Client: The target is an acyl carrier protein from Micromonospora wenchangensis: MRDDDGHLGGHHGARAPSRAADRRGRPMTPAEIAALMREVTEVDEIGVDDDFFHAGGKSWDALSLLVILAERSDVKLSLLDVFHTRTPSRLADLIAHRSVTER

The starting nanobody, numbered sequentially rather than by an antibody scheme, is: QVQLVESGGGSVQAGGSLRLSCAASGVTLRSLQVGWFRQAPGKQREFVAAILPNTDSTYYADSVKGRFTITRDNAKNTMYLQMDSLKPEDTAVYYCNAKNPLRGAGREDYWGQGTQVTVSS

The two are predicted to dock like this:
């Protein structure tokens, strides 16, 4: 199990997520991902720039999130992707990036 | 009306094996996120293993990878944890858990009462 000390001082990062990759179909917005994170963790206070794990999310909850995201998109995500992105905004950006690239 | 019943716990010597079972009634395990947790004396409860619905993907805590195997028998509505190469550090009460990932813990987050596993050196 990974130990992680999230950064609380950066709740409002000035950097907006990249949106250039996907303007079509059904994009996953940061707000939609934050709502899913709140649902799977039952933590009411997860905003789009909050670290999922610092806010109280556990690996178990991240697995629940992956199940839901697999139902909503063709983008392949792993538990490691959640560990690396940490926040709804960054995860939304990753999903958008992968849905556009040929990869 | 929902019931999860663990069985298969007991005492073994280090290096031995045990198989835990979690029989469910009132819910269908195939459609739920199911897994095992354990709690050793004086420690917080920790995740051990899980099977996700739909894909049947399995996940394990680093401390048990390669030694434990989680499976689900949908016909018997029963989940298993095969525990091989047991160590004294595996001594704990083991709990099965079944949860609907879409609905949160309060309504469809079910726990068994636990089964004791004791591994002596």
């Amino acid at each position: 199990m990974r130990d992680d000390d999230g950064h609380l001082g950066g709740h409002h990062g000035a950097r907006a997520p990249s949106r250039a990759a996907d303007r079509r179909g059904r994009p996953m917005t940061p707000a939609e991902i934050a709502a899913l994170m709140r649902e799977v963790t039952e933590v009411d206070e997860i905003g789009v720039d909050d670290d999922f794990f610092h806010a109280g999310g556990k690996s178990w909850d991240a697995l629940s999130l992956l199940v839901i995201l697999a139902e909503r998109s063709d983008v392949k995500l792993s538990l490691l992707d959640v560990f690396h992105t940490r926040t709804p905004s960054r995860l939304a950006d990753l999903i958008a990036h992968r849905s556009v690239t040929e990869r | 009306q929902v019931q999860l019943v663990e069985s298969g716990g007991g005492s073994v010597q280090a290096g031995g094996s045990l198989r835990l079972s979690c029989a469910a009634s009132g819910v269908t395990l195939r459609s739920l996120q199911v897994g095992w947790f354990r709690q050793a004396p004086g420690k917080q409860r920790e995740f051990v293993a899980a099977i996700l619905p739909n894909t049947d993907s399995t996940y394990y805590a680093d401390s048990v990878k390669g030694r434990f195997t989680i499976t689900r028998d949908n016909a018997k509505n029963t989940m298993y944890l095969q525990m091989d190469s047991l160590k004294p550090e595996d001594t704990a009460v083991y709990y099965c858990n079944a949860k609907n990932p879409l609905r949160g813990a309060g309504r469809e987050d079910y726990w068994g009462q636990g089964t004791q596993v004791t591994v002596s050196s």

Consultant: All structures and mutation effects here come from computational prediction, not measurement.

Client: The first design makes Gln33Ser and Ala105Gln in the binder. Gln33, in CDR1, hydrogen-bonds to the target's Ser64 and Trp60 backbone, while the backbone of Ala105, in CDR3, bonds to target Glu42. What is the expected affinity change?

Consultant: A decrease, with no reliable binding arrangement. Serine may be too short to replace glutamine's bonds, though either mutation could be responsible.

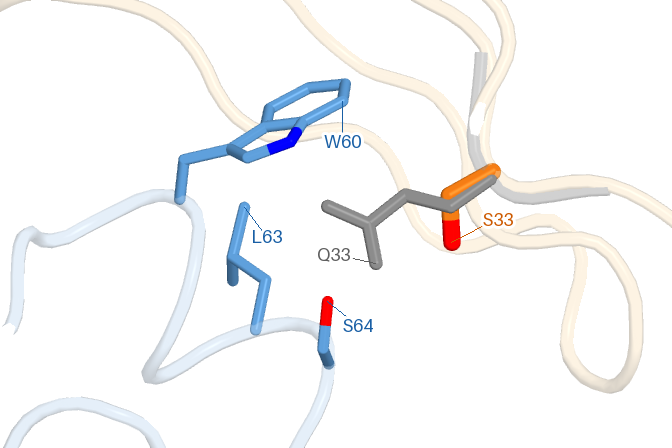
Gln33Ser is overlaid near target Trp60, Leu63 and Ser64, with the old side chain gray, the new orange and target residues blue. The close-ups each come from a single predicted structure, whose polar contacts are dashed; only those that persist from model to model count as bonds in the text.

Client: Pro53, in CDR2, rests against target Val67, and Gly104, in CDR3, grazes target Glu39 and Glu42. Do Pro53Asp and Gly104Glu reduce binding?

Consultant: Yes, predicted binding falls, and the binder's position becomes uncertain. Both plausibly misplace negative charge, one against a hydrophobic side chain and the other beside acids.

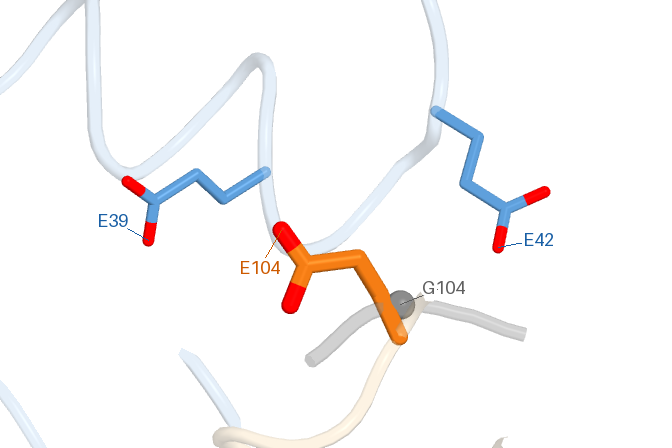
Gly104Glu is shown with target Glu39 and Glu42.

Client: Do Ala50Phe, Pro53Ser and Gly106Tyr sacrifice binding strength? Ala50, in CDR2, brushes target Leu63, Pro53 meets target Val67, and the Gly106 backbone bonds to target Glu42.

Consultant: Yes, predicted strength drops, without a dependable fit. The aromatic rings may crowd the interface, and serine offers less nonpolar surface than proline.

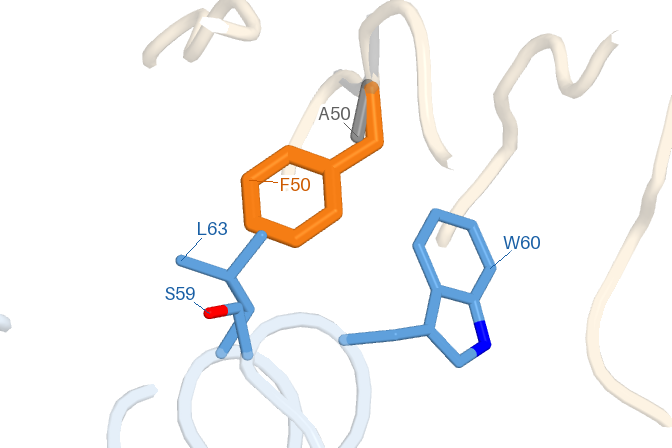
Ala50Phe is overlaid near target Ser59, Trp60 and Leu63.

Client: Gln33 bonds to target Trp60 and Ser64, and Tyr59, in CDR2, lies against target Leu63 and Leu79. Following Gln33Arg and Tyr59Met, how does the binder compare with the best design so far?

Consultant: It is predicted to bind worse, with no clear orientation. Arginine may not reproduce glutamine's bonding geometry, and methionine lacks tyrosine's flat packing face.

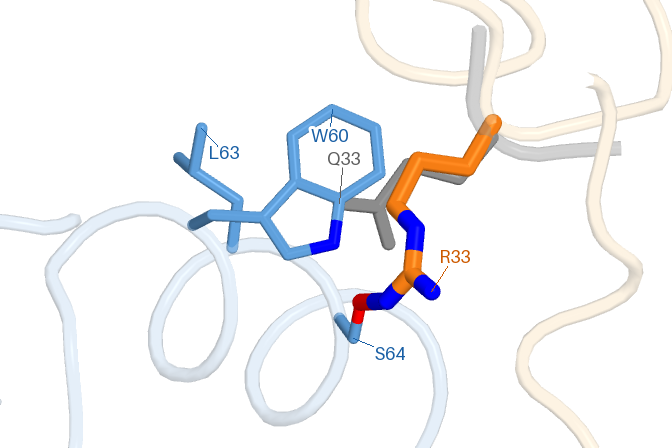
Gln33Arg is shown with target Trp60, Leu63 and Ser64.

Client: Rate Ala50Leu, Pro53Ile and Arg103Trp. Ala50 and Pro53 adjoin target Leu63 and Val67 respectively, and Arg103, in CDR3, skims target Glu39.

Consultant: Most likely harmful to predicted binding, and no trustworthy complex emerges. Isoleucine is hydrophobic, so proline's shape may matter too, but the other mutations could equally explain this.

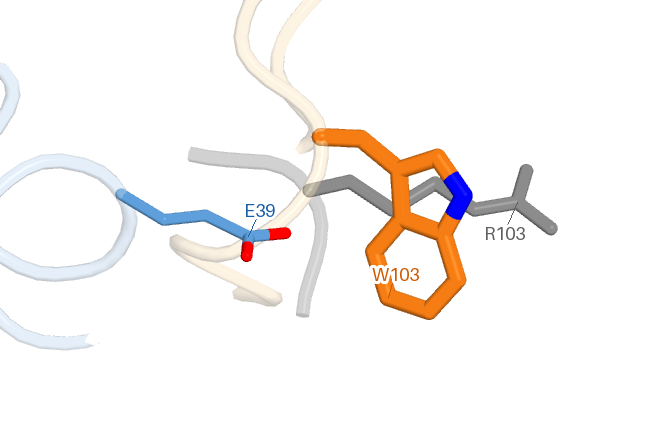
Arg103Trp is overlaid near target Glu39.

Client: Gly35, in CDR1, has no lasting target contact, while Leu52, in CDR2, nestles against target Leu63 and Val67. Do Gly35Asp and Leu52Phe compromise recognition?

Consultant: Yes, predicted recognition suffers, and the docking is uncertain. Aspartate may bury a charge, or phenylalanine may overfill leucine's space.

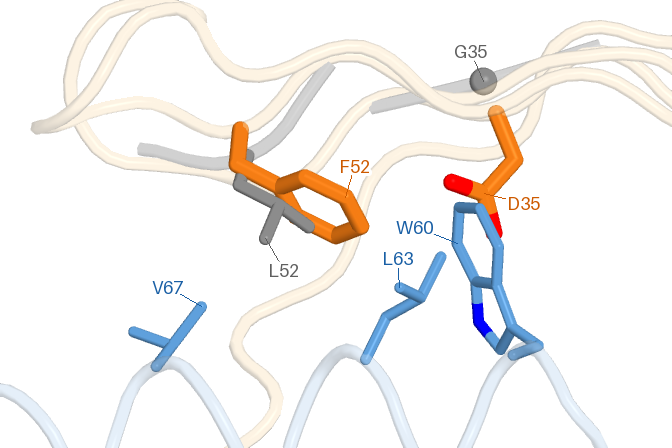
Leu52Phe and Gly35Asp are overlaid near target Trp60, Leu63 and Val67.

Client: What affinity change is expected when Gly35Asp accompanies Tyr59Leu, replacing the ring against target Leu63 and Leu79?

Consultant: A decrease, again without a settled arrangement. The shared aspartate is suspect, but a smaller side chain at 59 could also cover the leucines less well.

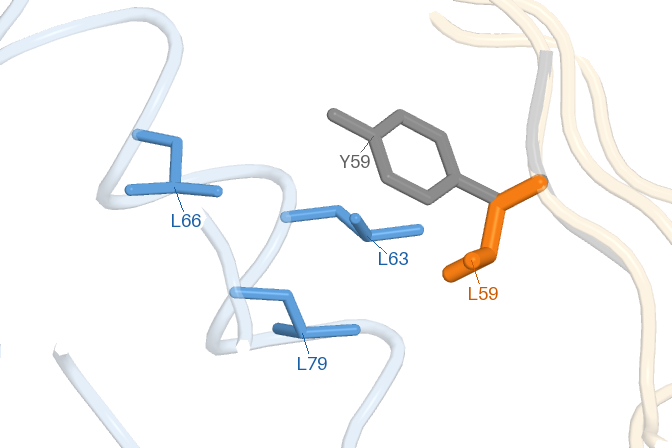
Tyr59Leu is overlaid near target Leu63, Leu66 and Leu79.

Client: Val34, in CDR1, makes no consistent target contact, and Lys99, in CDR3, forms a salt bridge with target Asp61. Do Val34Ile and Lys99Arg reduce binding?

Consultant: No, predicted binding increases greatly, making this the best design so far. Arg99 keeps the salt bridge, leans on target Trp60 and hydrogen-bonds to target Ser64. Its broad, flat guanidinium group plausibly serves several partners at once, although Ile34, grazing that tryptophan, may contribute. The binder's Asn97 also engages target Trp60, and its Arg107 bonds to the target's Val40 backbone.

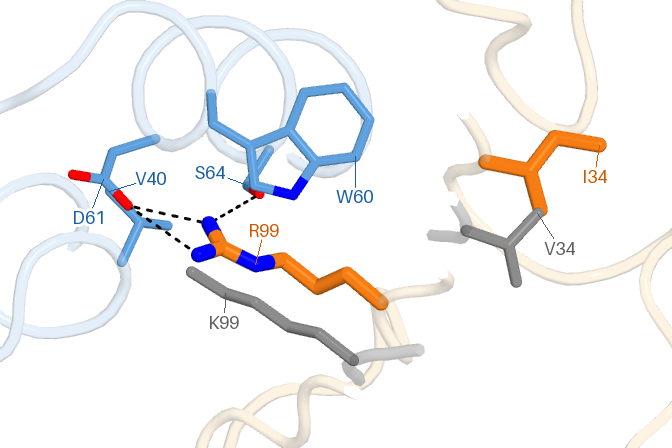
Lys99Arg and Val34Ile are shown with target Val40, Trp60, Asp61 and Ser64.

Client: With those carried forward, do Gln33Trp and Pro101Trp sacrifice strength? Gln33 contacts target Trp60, Leu63 and Ser64, and Pro101, in CDR3, touches target Val67.

Consultant: Yes, predicted strength falls sharply, leaving no credible fit. The large rings probably crowd the target's helix, and glutamine's bonding amide is gone.

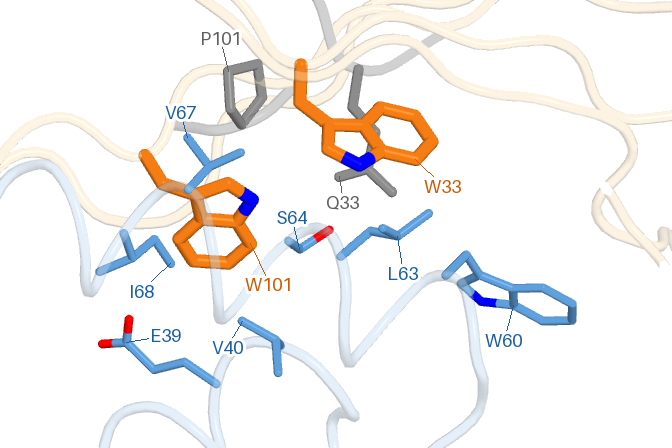
Gln33Trp and Pro101Trp are shown with target residues including Trp60, Ser64 and Val67.

Client: Gly104 brushes target Glu39, and Ala105 now has no persistent contact. Following Gly104Ser and Ala105Gly, how does the binder compare?

Consultant: It is predicted to bind better and becomes the best design so far. Ser104 makes no regular contact and Gly105 only grazes target Glu39, so contacts don't explain the gain. Moving the flexible glycine may help the loop settle.

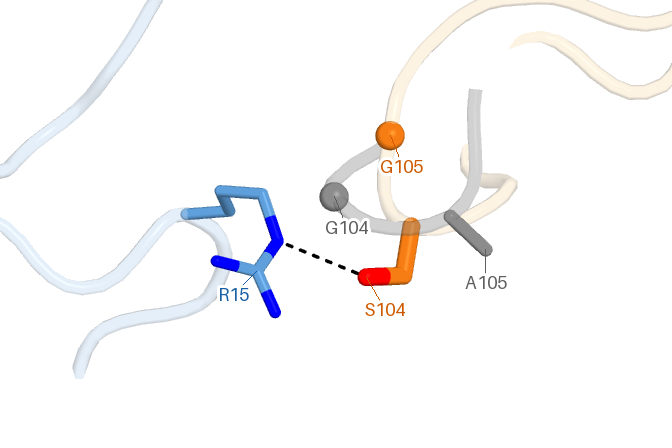
Gly104Ser and Ala105Gly are shown near target Arg15, with the earlier binder overlaid.

Client: On that background, rate Asn54Thr, Pro101Ile and Gly106Arg. Asn54, in CDR2, has no stable contact, Pro101 lies on target Ser64 and Val67, and Gly106 skims target Glu39.

Consultant: Most likely neutral for predicted binding, so they are not kept. Thr54 stays uninvolved and Arg106 only skims target Glu39. Ile101 additionally reaches target Ile68, but the binder's Leu102 loses that contact, perhaps an even trade. New hydrogen bonds to target Val40, Thr41 and Arg72 bring no evident benefit.

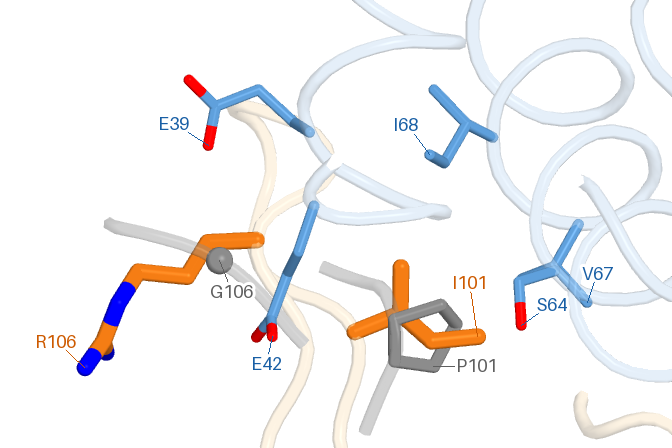
Pro101Ile and Gly106Arg are shown with target Glu39, Glu42, Ser64, Val67 and Ile68.

Client: Do Gly35Arg, Leu52Ile and Gly106Leu compromise recognition? Gly35 now grazes target Trp60, Leu52 meets target Leu63 and Val67, and Gly106 brushes target Glu39.

Consultant: Yes, severely in the prediction, with no convincing placement. Position 35 may lack room for a side chain beside that tryptophan, though the other mutations may share the blame.

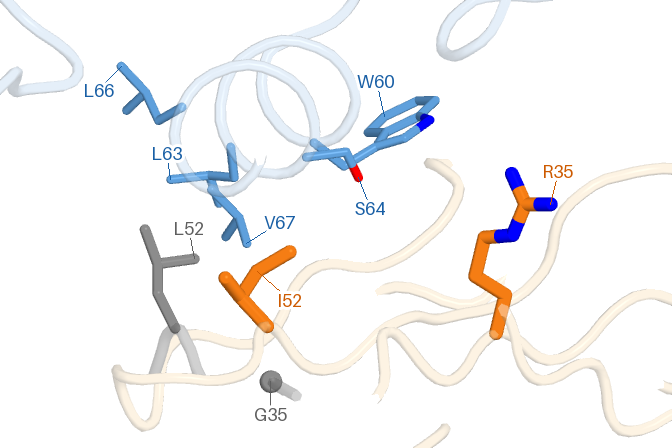
Leu52Ile and Gly35Arg are shown with target Trp60, Leu63, Ser64, Leu66 and Val67.

Client: What change is expected from Gly106Asn and Arg107Glu? Gly106 lightly touches target Glu39, while Arg107 bonds to the target's Val40 backbone, rests on its Glu42 and pairs with its Asp61.

Consultant: A large decrease in predicted affinity. Asn106 hydrogen-bonds to target Glu42, but Glu107 holds no steady contact. The target's acids probably repel the reversed charge.

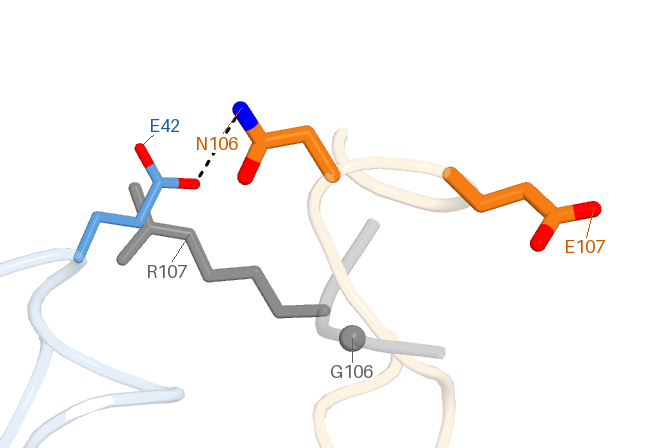
Arg107Glu and Gly106Asn are shown near target Glu42, with the earlier binder overlaid.

Client: Do Pro101Ile, Gly106Arg and Arg107Thr reduce binding? They replace the proline on target Ser64 and Val67, the glycine near target Glu39, and the arginine paired with target Asp61.

Consultant: No, predicted binding increases, giving a new best design so far. Arg106 lies against target Glu39 and forms a salt bridge with target Glu42, while Thr107 just grazes target Val40 and Ser64. Ile101 again takes over target Ile68 from the binder's Leu102, and the binder's Arg103 backbone bonds to target Arg72. The earlier neutral design had Thr54 and Arg107, so shortening 107 plausibly lets Arg106 reach the acids.

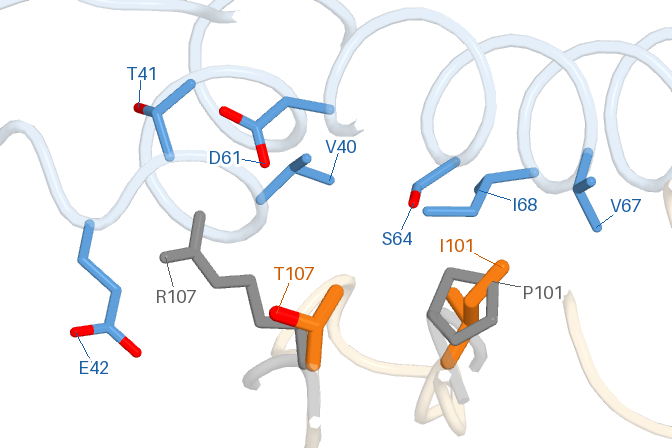
Pro101Ile and Arg107Thr are shown with target residues including Val40, Glu42, Asp61 and Ile68.

Client: From there, do Arg99Ser and Arg103Thr sacrifice strength? Arg99 engages target Trp60, Asp61 and Ser64, and the Arg103 backbone bonds to target Arg72.

Consultant: Yes, the predicted loss is large, and the binding arrangement becomes unclear. Serine lacks arginine's reach and charge, making 99 the likelier cause, though it is not isolated.

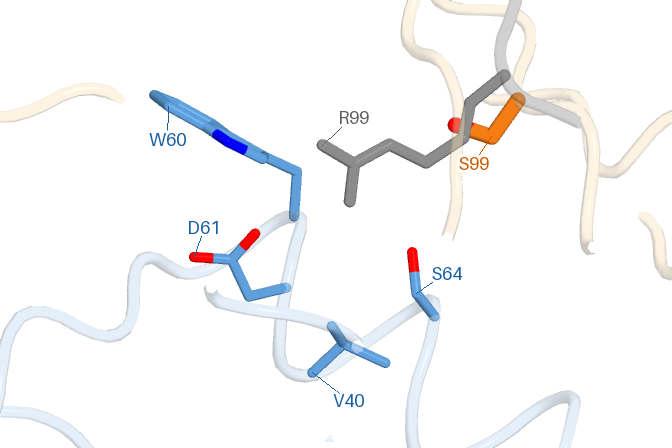
Arg99Ser is shown with target Val40, Trp60, Asp61 and Ser64.

Client: Following Arg103Leu and Thr107Asn, how does the binder compare? Arg103 has that bond to target Arg72, and Thr107 brushes target Val40 and Ser64.

Consultant: It is predicted to bind worse. Leu103 meets target Ile68 but loses the Arg72 bond. Asn107 hydrogen-bonds to target Val40 and Glu42, and the binder's Asn97 to target Trp60. These contacts don't readily explain the decline; losing positive charge near an acidic surface might.

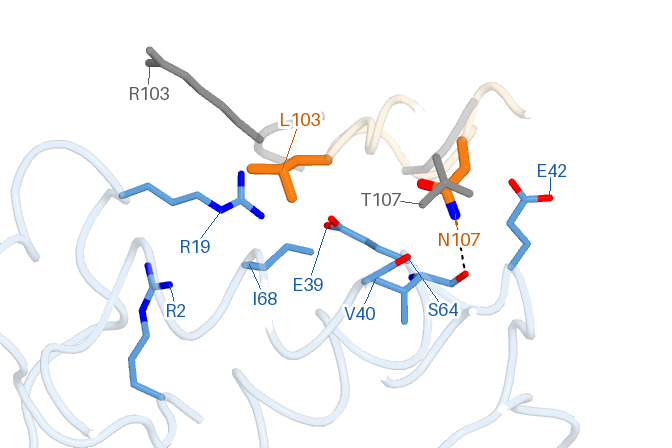
Arg103Leu and Thr107Asn are shown with target residues including Val40, Glu42 and Ile68.

Client: Which design is best overall?

Consultant: The one carrying Val34Ile, Lys99Arg, Pro101Ile, Gly104Ser, Ala105Gly, Gly106Arg and Arg107Thr, predicted to bind far better than the start, with a confidently modelled interface: QVQLVESGGGSVQAGGSLRLSCAASGVTLRSLQIGWFRQAPGKQREFVAAILPNTDSTYYADSVKGRFTITRDNAKNTMYLQMDSLKPEDTAVYYCNARNILRSGRTEDYWGQGTQVTVSS

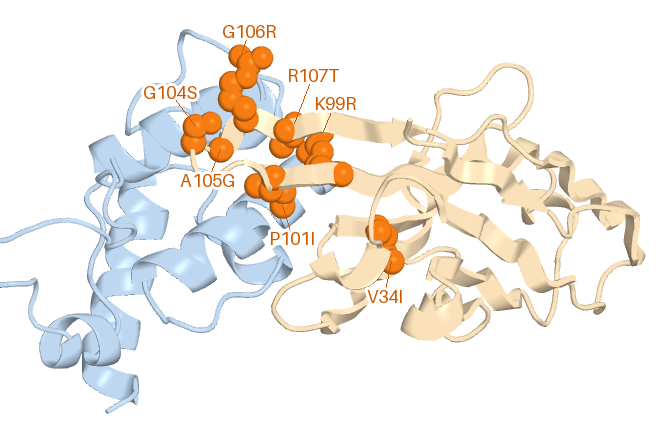
The final complex has the target in pale blue, the binder in pale orange and the changed side chains as orange spheres.

Client: What does this target want from a binder?

Consultant: The predictions favor enclosing target Trp60 with the binder's Gln33, Phe37, Phe47, Ala50, Asn97 and Arg99. Glutamine at 33 supplies hydrogen bonds, and arginine at 99 links target Trp60, Asp61 and Ser64. The target's hydrophobic Leu63, Val67, Ile68 and Leu79 suit the binder's closely fitting Leu52, Pro53, Tyr59 and Ile101. Near the target's acidic Glu39 and Glu42, the predictions favor binder Arg106 alongside Ser104, Gly105 and Thr107, with Arg103 retained.

They disfavor acids at binder positions 104 and 107, charged residues at 35, extra bulk at 50, tryptophan at 101, and replacing Gln33, Leu52, Pro53 or Tyr59. Because the mutations came in groups, each individual preference remains an inference.